# Side-chain preferences of an antibody Fv against BsmA

The site on biofilm peroxide resistance protein BsmA, from Enterobacterales, posed a mixed chemical problem. Its strands and neighbouring helices placed hydrophobic side chains among charged residues and backbone polar groups, which are costly to bury without a partner.

Target sequence: MLRALPAVTFSLSVTACGMLSDAPLPPPTEQAQLIGYAQTTTLKKIGTVSVTVSGGPDDADRAIQRQADEKGARYYTIVMKSEKTTLPGTWFSRAVLYR

Starting Fv: VH: EVQLVESGGGLVQPGRSLRLSCTASGFTFSSYDMDWVRQAPGKGLEWVAEILYGSLHGHTEYAESVKGRFTISRDDSKSIVYLQMNSLRTEDTALYYCTRDNQVILGDEDSYYMDVWGKGTTVTVSS VL: DIQMTQSPSSVSASVGDRVTITCRASQSVGTELNWYQQKPGKAPKLLIYKASTLQSGVPSRFSGSGSGTDFTLTISSLQPEDFASYFCQQSDEYPYTFGGGTKVEME

A model of the two together, with the target as the first chain:
Amino acid sequence: MLRALPAVTFSLSVTACGMLSDAPLPPPTEQAQLIGYAQTTTLKKIGTVSVTVSGGPDDADRAIQRQADEKGARYYTIVMKSEKTTLPGTWFSRAVLYR
Amino acid sequence: EVQLVESGGGLVQPGRSLRLSCTASGFTFSSYDMDWVRQAPGKGLEWVAEILYGSLHGHTEYAESVKGRFTISRDDSKSIVYLQMNSLRTEDTALYYCTRDNQVILGDEDSYYMDVWGKGTTVTVSS
Amino acid sequence: DIQMTQSPSSVSASVGDRVTITCRASQSVGTELNWYQQKPGKAPKLLIYKASTLQSGVPSRFSGSGSGTDFTLTISSLQPEDFASYFCQQSDEYPYTFGGGTKVEME
Repeated sequence: MLRALPAVTFSLSVTACGMLSDAPLPPPTEQAQLIGYAQTTTLKKIGTVSVTVSGGPDDADRAIQRQADEKGARYYTIVMKSEKTTLPGTWFSRAVLYR
Repeated sequence: EVQLVESGGGLVQPGRSLRLSCTASGFTFSSYDMDWVRQAPGKGLEWVAEILYGSLHGHTEYAESVKGRFTISRDDSKSIVYLQMNSLRTEDTALYYCTRDNQVILGDEDSYYMDVWGKGTTVTVSS
Repeated sequence: DIQMTQSPSSVSASVGDRVTITCRASQSVGTELNWYQQKPGKAPKLLIYKASTLQSGVPSRFSGSGSGTDFTLTISSLQPEDFASYFCQQSDEYPYTFGGGTKVEME
């Protein structure tokens, strides 16, 4: 059932019980894919990775992607990302990896 | 001095529950992952559970043998990690260690290792 | 699950001997391999992490090597305080798994 929308567009929604309708996992690819926490509920965790990089938050994202790929993860979520207060221009990021 | 002290072990009958506590001191508890590892009498080591620090969703993981029965949790304000053990079985009989996971934080090299261990608390499950 | 196979399960040795313990993983763990020492009645103690890095305070007679699936812990000249059990452990993926242990005992 599709989601219903008021007035301008029409769609139907199926869920009686959950705001957490499950966006389906994207189909597997050759690279690990960033997903949202709600999409992880049926996945098996295989580990975590952490990076500390110079540059900006995008540099941390690229490093996490590389680490997730090297570990053979199919999916991952980023659970921490921050600039180090004692070392400006240095970013820390941490991800949980899934199979 | 970095220290982990476990408590809450004891003798219980199968099917009952027990809660272990591990009190940490001498380090910034909220910046470390924490684990439980057990050792049955005369046997090797078995990893039981892990709880990550600082995650948005309180990420935990369990050994298959305890999944659904054991729950790891932490209280950063008290520097305590817990292990709630429900539906205990005789094969859960072991010395339970609390451990601190350390990781390489600088650079792109990522490694986990249990660098601090408590003395353990004994759980005996027997009729 | 990654199975860790240690050999030998025990070794009898004398003070001054060179002791070599091996650990084999059922799949590559890269360098995510740690070694622990456990004396009777005591908690395990970290010796080596990331296959070859000595933990602070560990004597230099201990060394680790290997990557992928095959790893070695070496004690170059056994001392009286080294009679203990030794365990490898992979930290590459959940569940973290330990080898079955190697007991080093006095001949």

All structures and outcomes here were predicted by a model, not measured by experiment. Each variant was compared with the parent, the best design up to that round. Numbering is sequential along each chain.

## Round 1

Heavy-chain S55L/light-chain Y94L had a strongly negative predicted effect. The serine had only grazed target V79, whereas the tyrosine had covered target K45, I46 and G47 and formed a backbone-to-backbone hydrogen bond with I46. The variant could not be placed reliably; losing the ring was a plausible but unisolated cause.

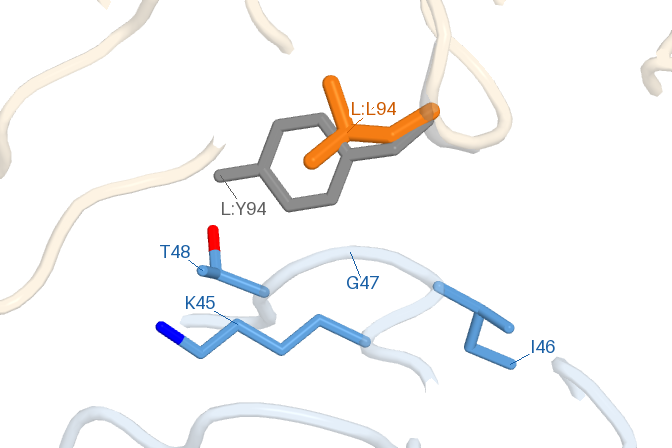
Light-chain Y94L is overlaid on the parent's pose, with the old side chain gray, the new one orange and target K45–T48 blue. Only one of the repeated predictions is pictured each time, with dashes for its possible hydrogen bonds; some don't hold up in repeat predictions, and the text doesn't count them.

## Round 2

For heavy-chain D110E, the predicted effect was negative. Aspartate had rested against target V49 and hydrogen-bonded to the S50 backbone. Glutamate kept the charge but gave no dependable pose, suggesting that side-chain length mattered.

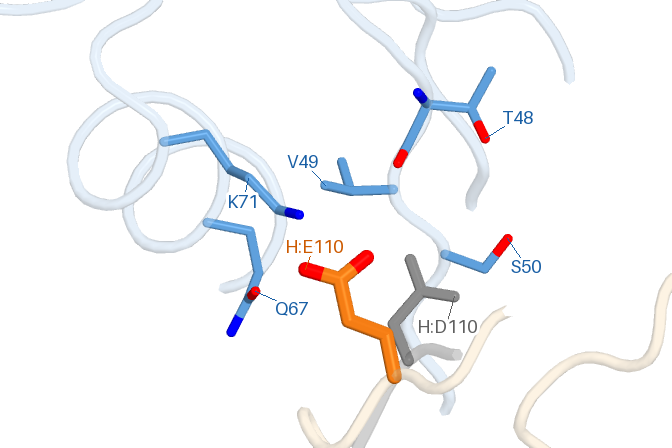
Heavy-chain D110E is shown with target V49 and S50.

## Round 3

The predicted effect of heavy-chain Q103Y/light-chain D92E was strongly negative. Glutamine had hydrogen-bonded to target S50, and aspartate had formed a salt bridge with target K71. Either larger replacement could have disturbed these pairings, but the new geometry was uncertain.

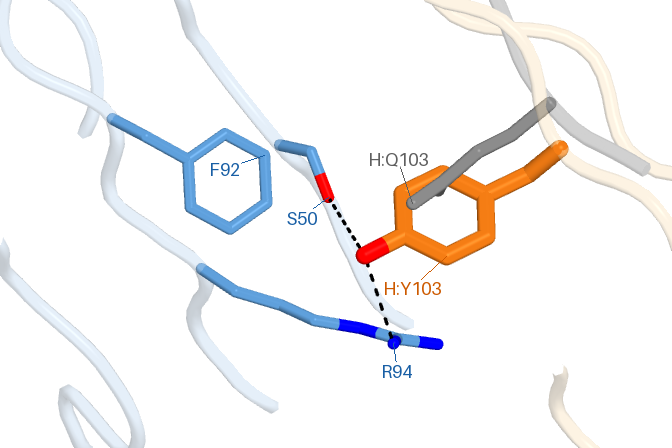
Heavy-chain Q103Y appears with target S50, F92 and R94.

## Round 4

Heavy-chain G54W had a negative predicted effect. This CDR-H2 glycine had lightly touched target V79 and M80. No reliable pose emerged with tryptophan, which may have crowded the loop or restricted its backbone.

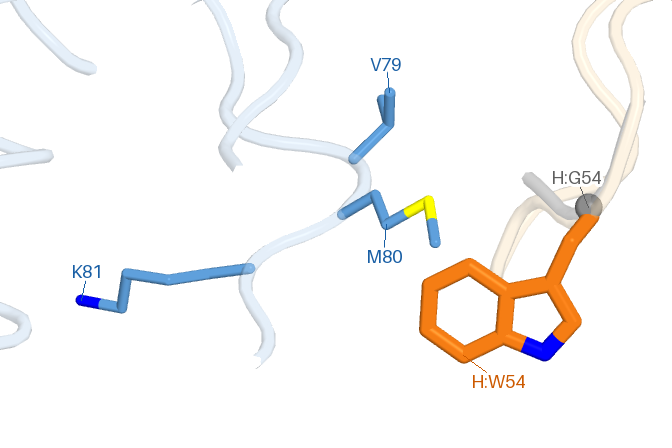
Heavy-chain G54W is shown with target V79–K81.

## Round 5

Light-chain E32Y/Y94K produced a large negative predicted effect. Glutamate had brushed target K71, while the original tyrosine had lain along target K45–G47. Lysine offered a flexible cation in place of a flat ring, but its contacts could not be established.

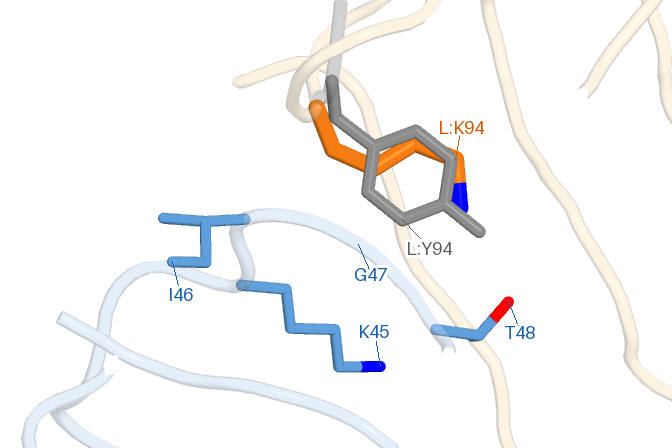
Light-chain Y94K appears with target K45–T48.

## Round 6

The predicted effect of heavy-chain S55T was essentially neutral. Threonine, with its extra methyl group, turned a glancing contact with target V79 into packing. This brought no evident advantage, and the parent was retained.

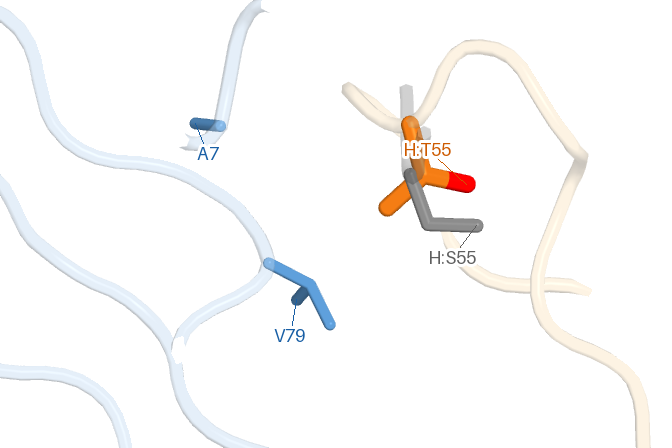
Heavy-chain S55T is shown with target A7 and V79.

## Round 7

Light-chain E32Y alone had a negative predicted effect. It removed an acid near target K71, perhaps losing a weak attraction, and left the pose uncertain. The larger penalty in round 5 suggested that light-chain Y94K had added harm of its own.

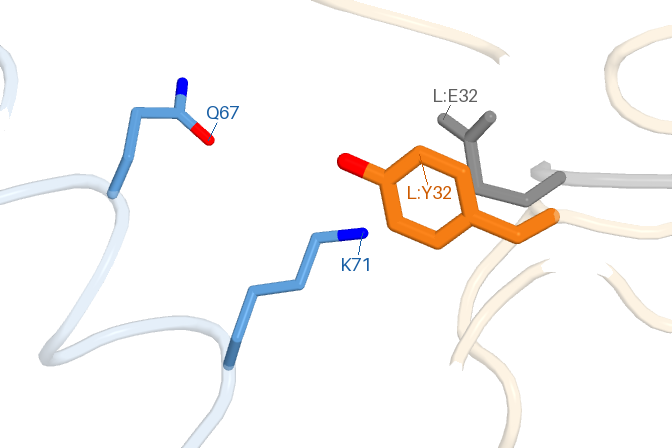
Light-chain E32Y appears with target Q67 and K71.

## Round 8

Heavy-chain G107R/Y112D was roughly neutral in predicted effect and was not kept. Glycine's backbone hydrogen bond with target T52 disappeared, as did tyrosine's packing against target T48 and hydrogen bonds to T48 and R94. The replacements only skimmed the target, so the contacts did not explain the tolerance.

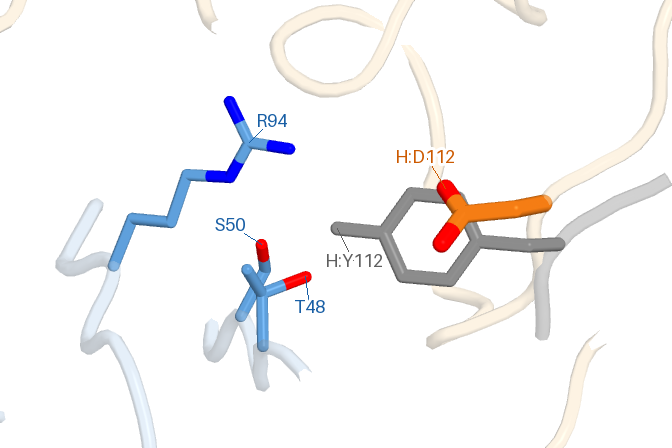
Heavy-chain Y112D is shown with target T48, S50 and R94.

## Round 9

For heavy-chain L52Q/light-chain Y94Q, the predicted effect was strongly negative. Leucine had covered target T48, and tyrosine the adjoining K45–G47. Two polar amides probably suited this strand less well, although no trustworthy pose was obtained and their contributions were not separated.

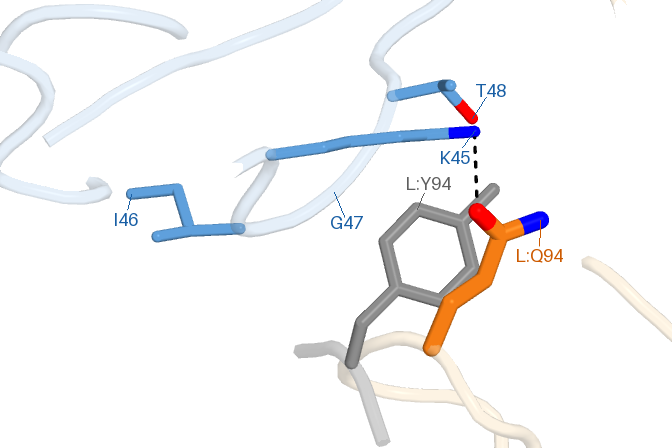
Light-chain Y94Q appears with target K45–T48.

## Round 10

Light-chain E93L had a positive predicted effect, and the variant became the parent. Leucine preserved packing against target I46 but gave up the salt bridge to target R99; heavy-chain Y53 also lost contact with target R94. A nonpolar neighbour for the target's isoleucine apparently outweighed the ion pair, perhaps because burying a carboxylate is costly.

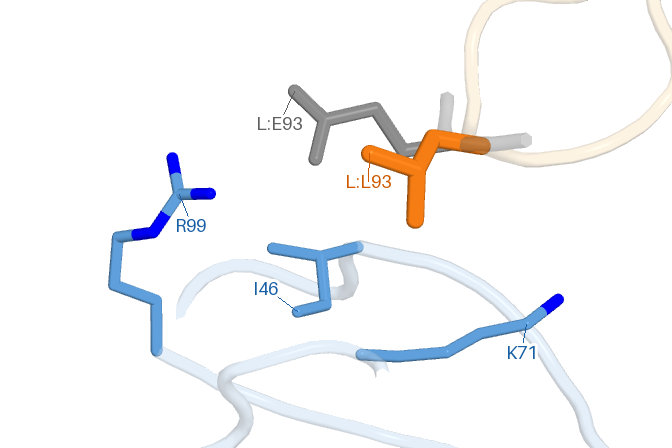
Light-chain E93L is shown with target I46, K71 and R99.

## Round 11

Heavy-chain I105N/light-chain Y94R produced a strongly negative predicted effect. In this parent, isoleucine lay against target V51, T52 and F92; asparagine instead hydrogen-bonded to the target S50 backbone. Arginine kept the backbone bond to target I46, but packing along K45–T48 shrank to G47. Heavy-chain Y53 also shifted from target M80 to R94. The new hydrogen bonds seemingly could not repay the lost packing.

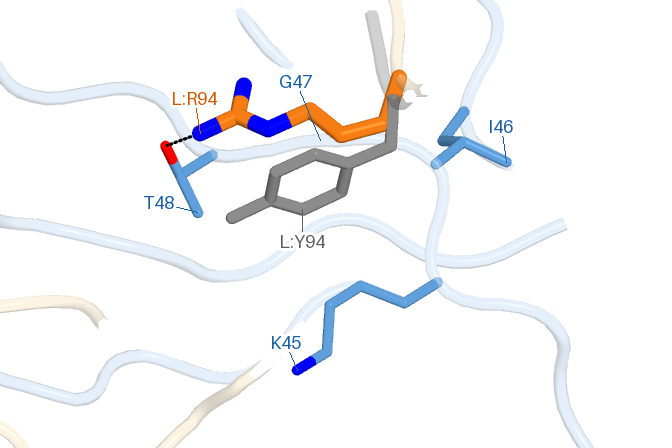
Light-chain Y94R appears with target K45–T48.

## Round 12

The predicted effect of heavy-chain S55R was negative. A marginal contact moved from target V79 to M80, while heavy-chain H57, H59 and D110 lost packing against target Y37, V79 and S50, respectively. Unlike threonine, the long cation appeared to unsettle the surrounding interface.

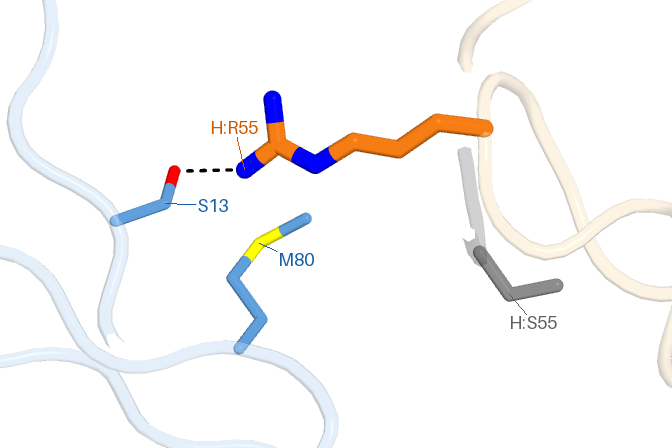
Heavy-chain S55R is shown with target S13 and M80, with the parent overlaid on the variant's pose.

## Round 13

Heavy-chain D110N/light-chain Y94V had a large negative predicted effect. The mutations neutralized the carboxylate bonded to the target S50 backbone and removed the ring covering target K45–T48. Either loss could have mattered, and the complex was too uncertain to interpret.

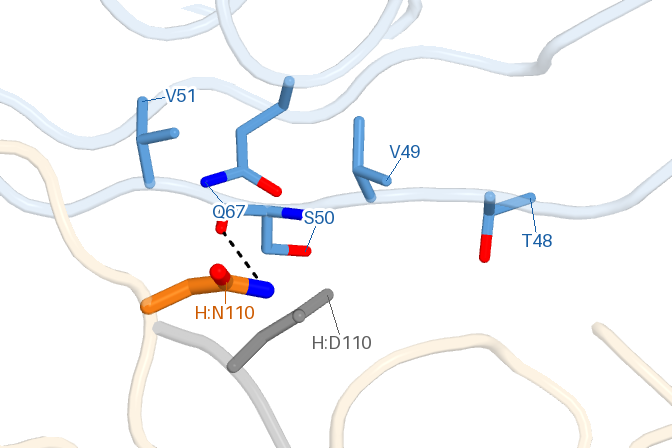
Heavy-chain D110N appears with target T48–V51 and Q67.

## Round 14

For heavy-chain D33S/I105Q, the predicted effect was strongly negative. Serine removed the charge paired with target R94, and glutamine replaced a hydrophobic partner of target V51, T52 and F92. No convincing pose remained to distinguish their roles.

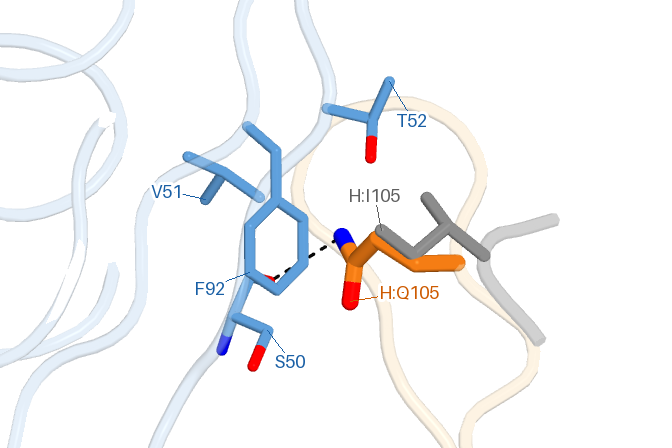
Heavy-chain I105Q is shown with target S50–T52 and F92.

## Round 15

Heavy-chain D101E/light-chain Y94W gave a positive predicted effect, and both mutations were carried forward. Neither acid contacted the target steadily. Tryptophan retained the packing along target K45–T48 and the backbone bond to I46. Heavy-chain D108 and light-chain L93 gained packing against target Q67 and K71, respectively, while heavy-chain H59, Q103 and Y112 lost hydrogen bonds to target K45, S50 and T48. The broader ring may have covered the strand better, but neither mutation was tested alone.

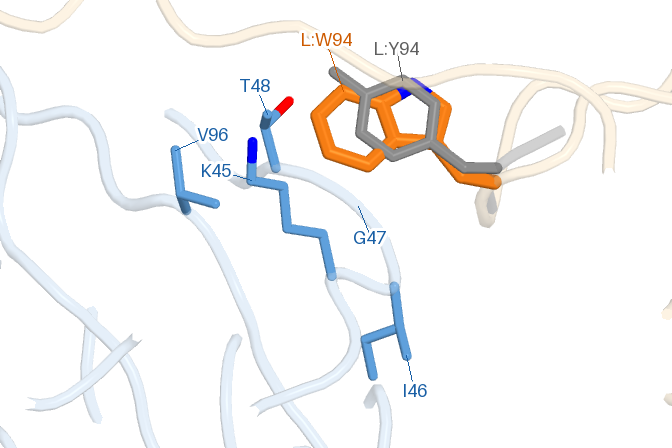
Light-chain Y94W appears with target K45–T48 and V96.

## Round 16

Heavy-chain D33S/Y53E had a negative predicted effect. Serine scarcely reached target R94, and the new glutamate took over that salt bridge, sacrificing tyrosine's packing against target M80. Heavy-chain L56 gained contact with target V79, but heavy-chain H57 left target Y37. Relocating the charge apparently did not reproduce the original fit.

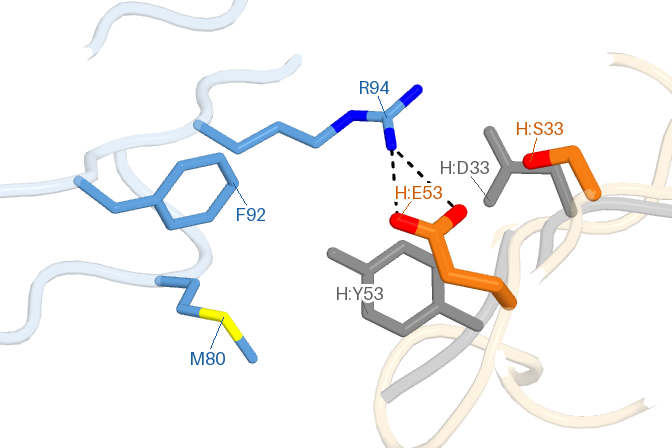
Heavy-chain D33S/Y53E is shown with target M80, F92 and R94.

## Round 17

The predicted effect of heavy-chain G58V/V104L was positive, and both mutations entered the parent. The new valine brushed target Y37, whereas glycine had made no steady contact. Heavy-chain position 104 lacked steady contacts before and after. The interface thus explained little; altered loop conformation was one possibility.

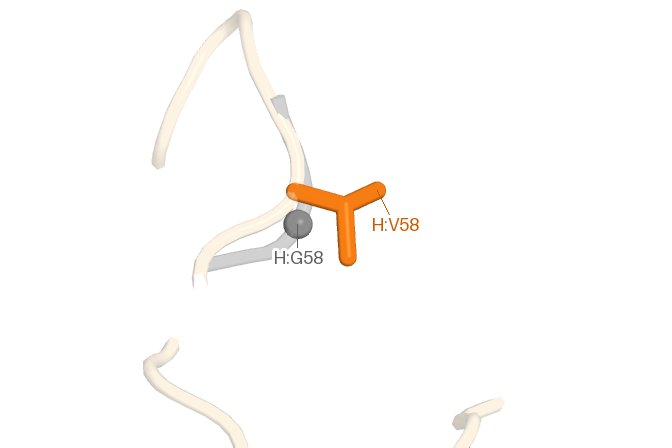
Heavy-chain G58V is shown, with no target residue near enough to draw.

## Round 18

Heavy-chain I105H produced a negative predicted effect. Histidine kept contact with target F92 but lost isoleucine's packing along S50–T52. Heavy-chain Q103 regained its hydrogen bond to target S50, while heavy-chain D108 stopped packing against target Q67. A branched aliphatic side chain appeared to fit here better than a polar ring.

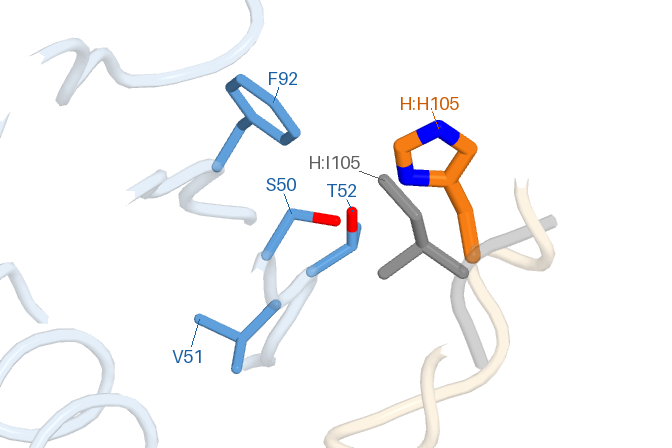
Heavy-chain I105H appears with target S50–T52 and F92.

## The highest-ranked design

The round 17 variant ranked best, far above the start, and its interface was confidently predicted. It carried heavy-chain G58V/D101E/V104L and light-chain E93L/Y94W.

Final Fv: VH: EVQLVESGGGLVQPGRSLRLSCTASGFTFSSYDMDWVRQAPGKGLEWVAEILYGSLHVHTEYAESVKGRFTISRDDSKSIVYLQMNSLRTEDTALYYCTRENQLILGDEDSYYMDVWGKGTTVTVSS VL: DIQMTQSPSSVSASVGDRVTITCRASQSVGTELNWYQQKPGKAPKLLIYKASTLQSGVPSRFSGSGSGTDFTLTISSLQPEDFASYFCQQSDLWPYTFGGGTKVEME

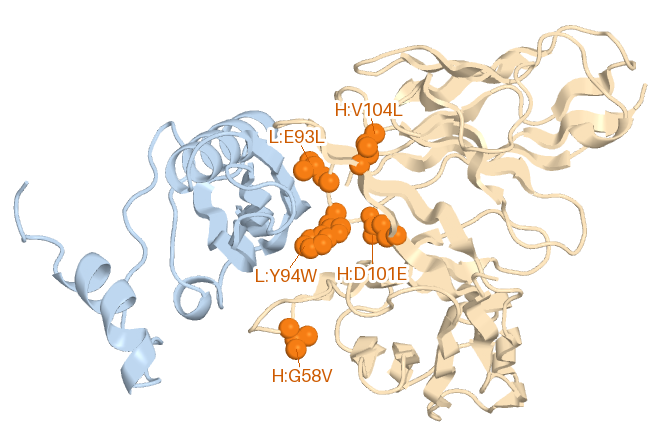
The final complex shows the target in pale blue, the binder in pale orange and side chains differing from the start as orange spheres.

## What BsmA wants from a binder

The predictions favored nonpolar packing combined with backbone hydrogen bonds along target K45–T52. They preferred a large aromatic at light-chain 94, leucine at light-chain 93 against target I46 and K71, and isoleucine at heavy-chain 105 against target V51 and F92. Every nonaromatic replacement at light-chain 94 ranked far lower, although each came with another mutation.

Short acids supplied polar contacts in the favored design: heavy-chain D33 to target R94, heavy-chain D110 to the target S50 backbone, light-chain D92 to target K71, and the unvaried heavy-chain D108 to target R66. Heavy-chain L52, Y53, H57 and H59 covered the surface around target T48, M80, Y37 and V79.

The predictions disfavored bulky residues at heavy-chain 54 and 55, polar residues at heavy-chain 105, a longer acid at heavy-chain 110, and tyrosine at light-chain 32. They also argued against giving up hydrophobic packing merely to gain a hydrogen bond or relocate a salt bridge.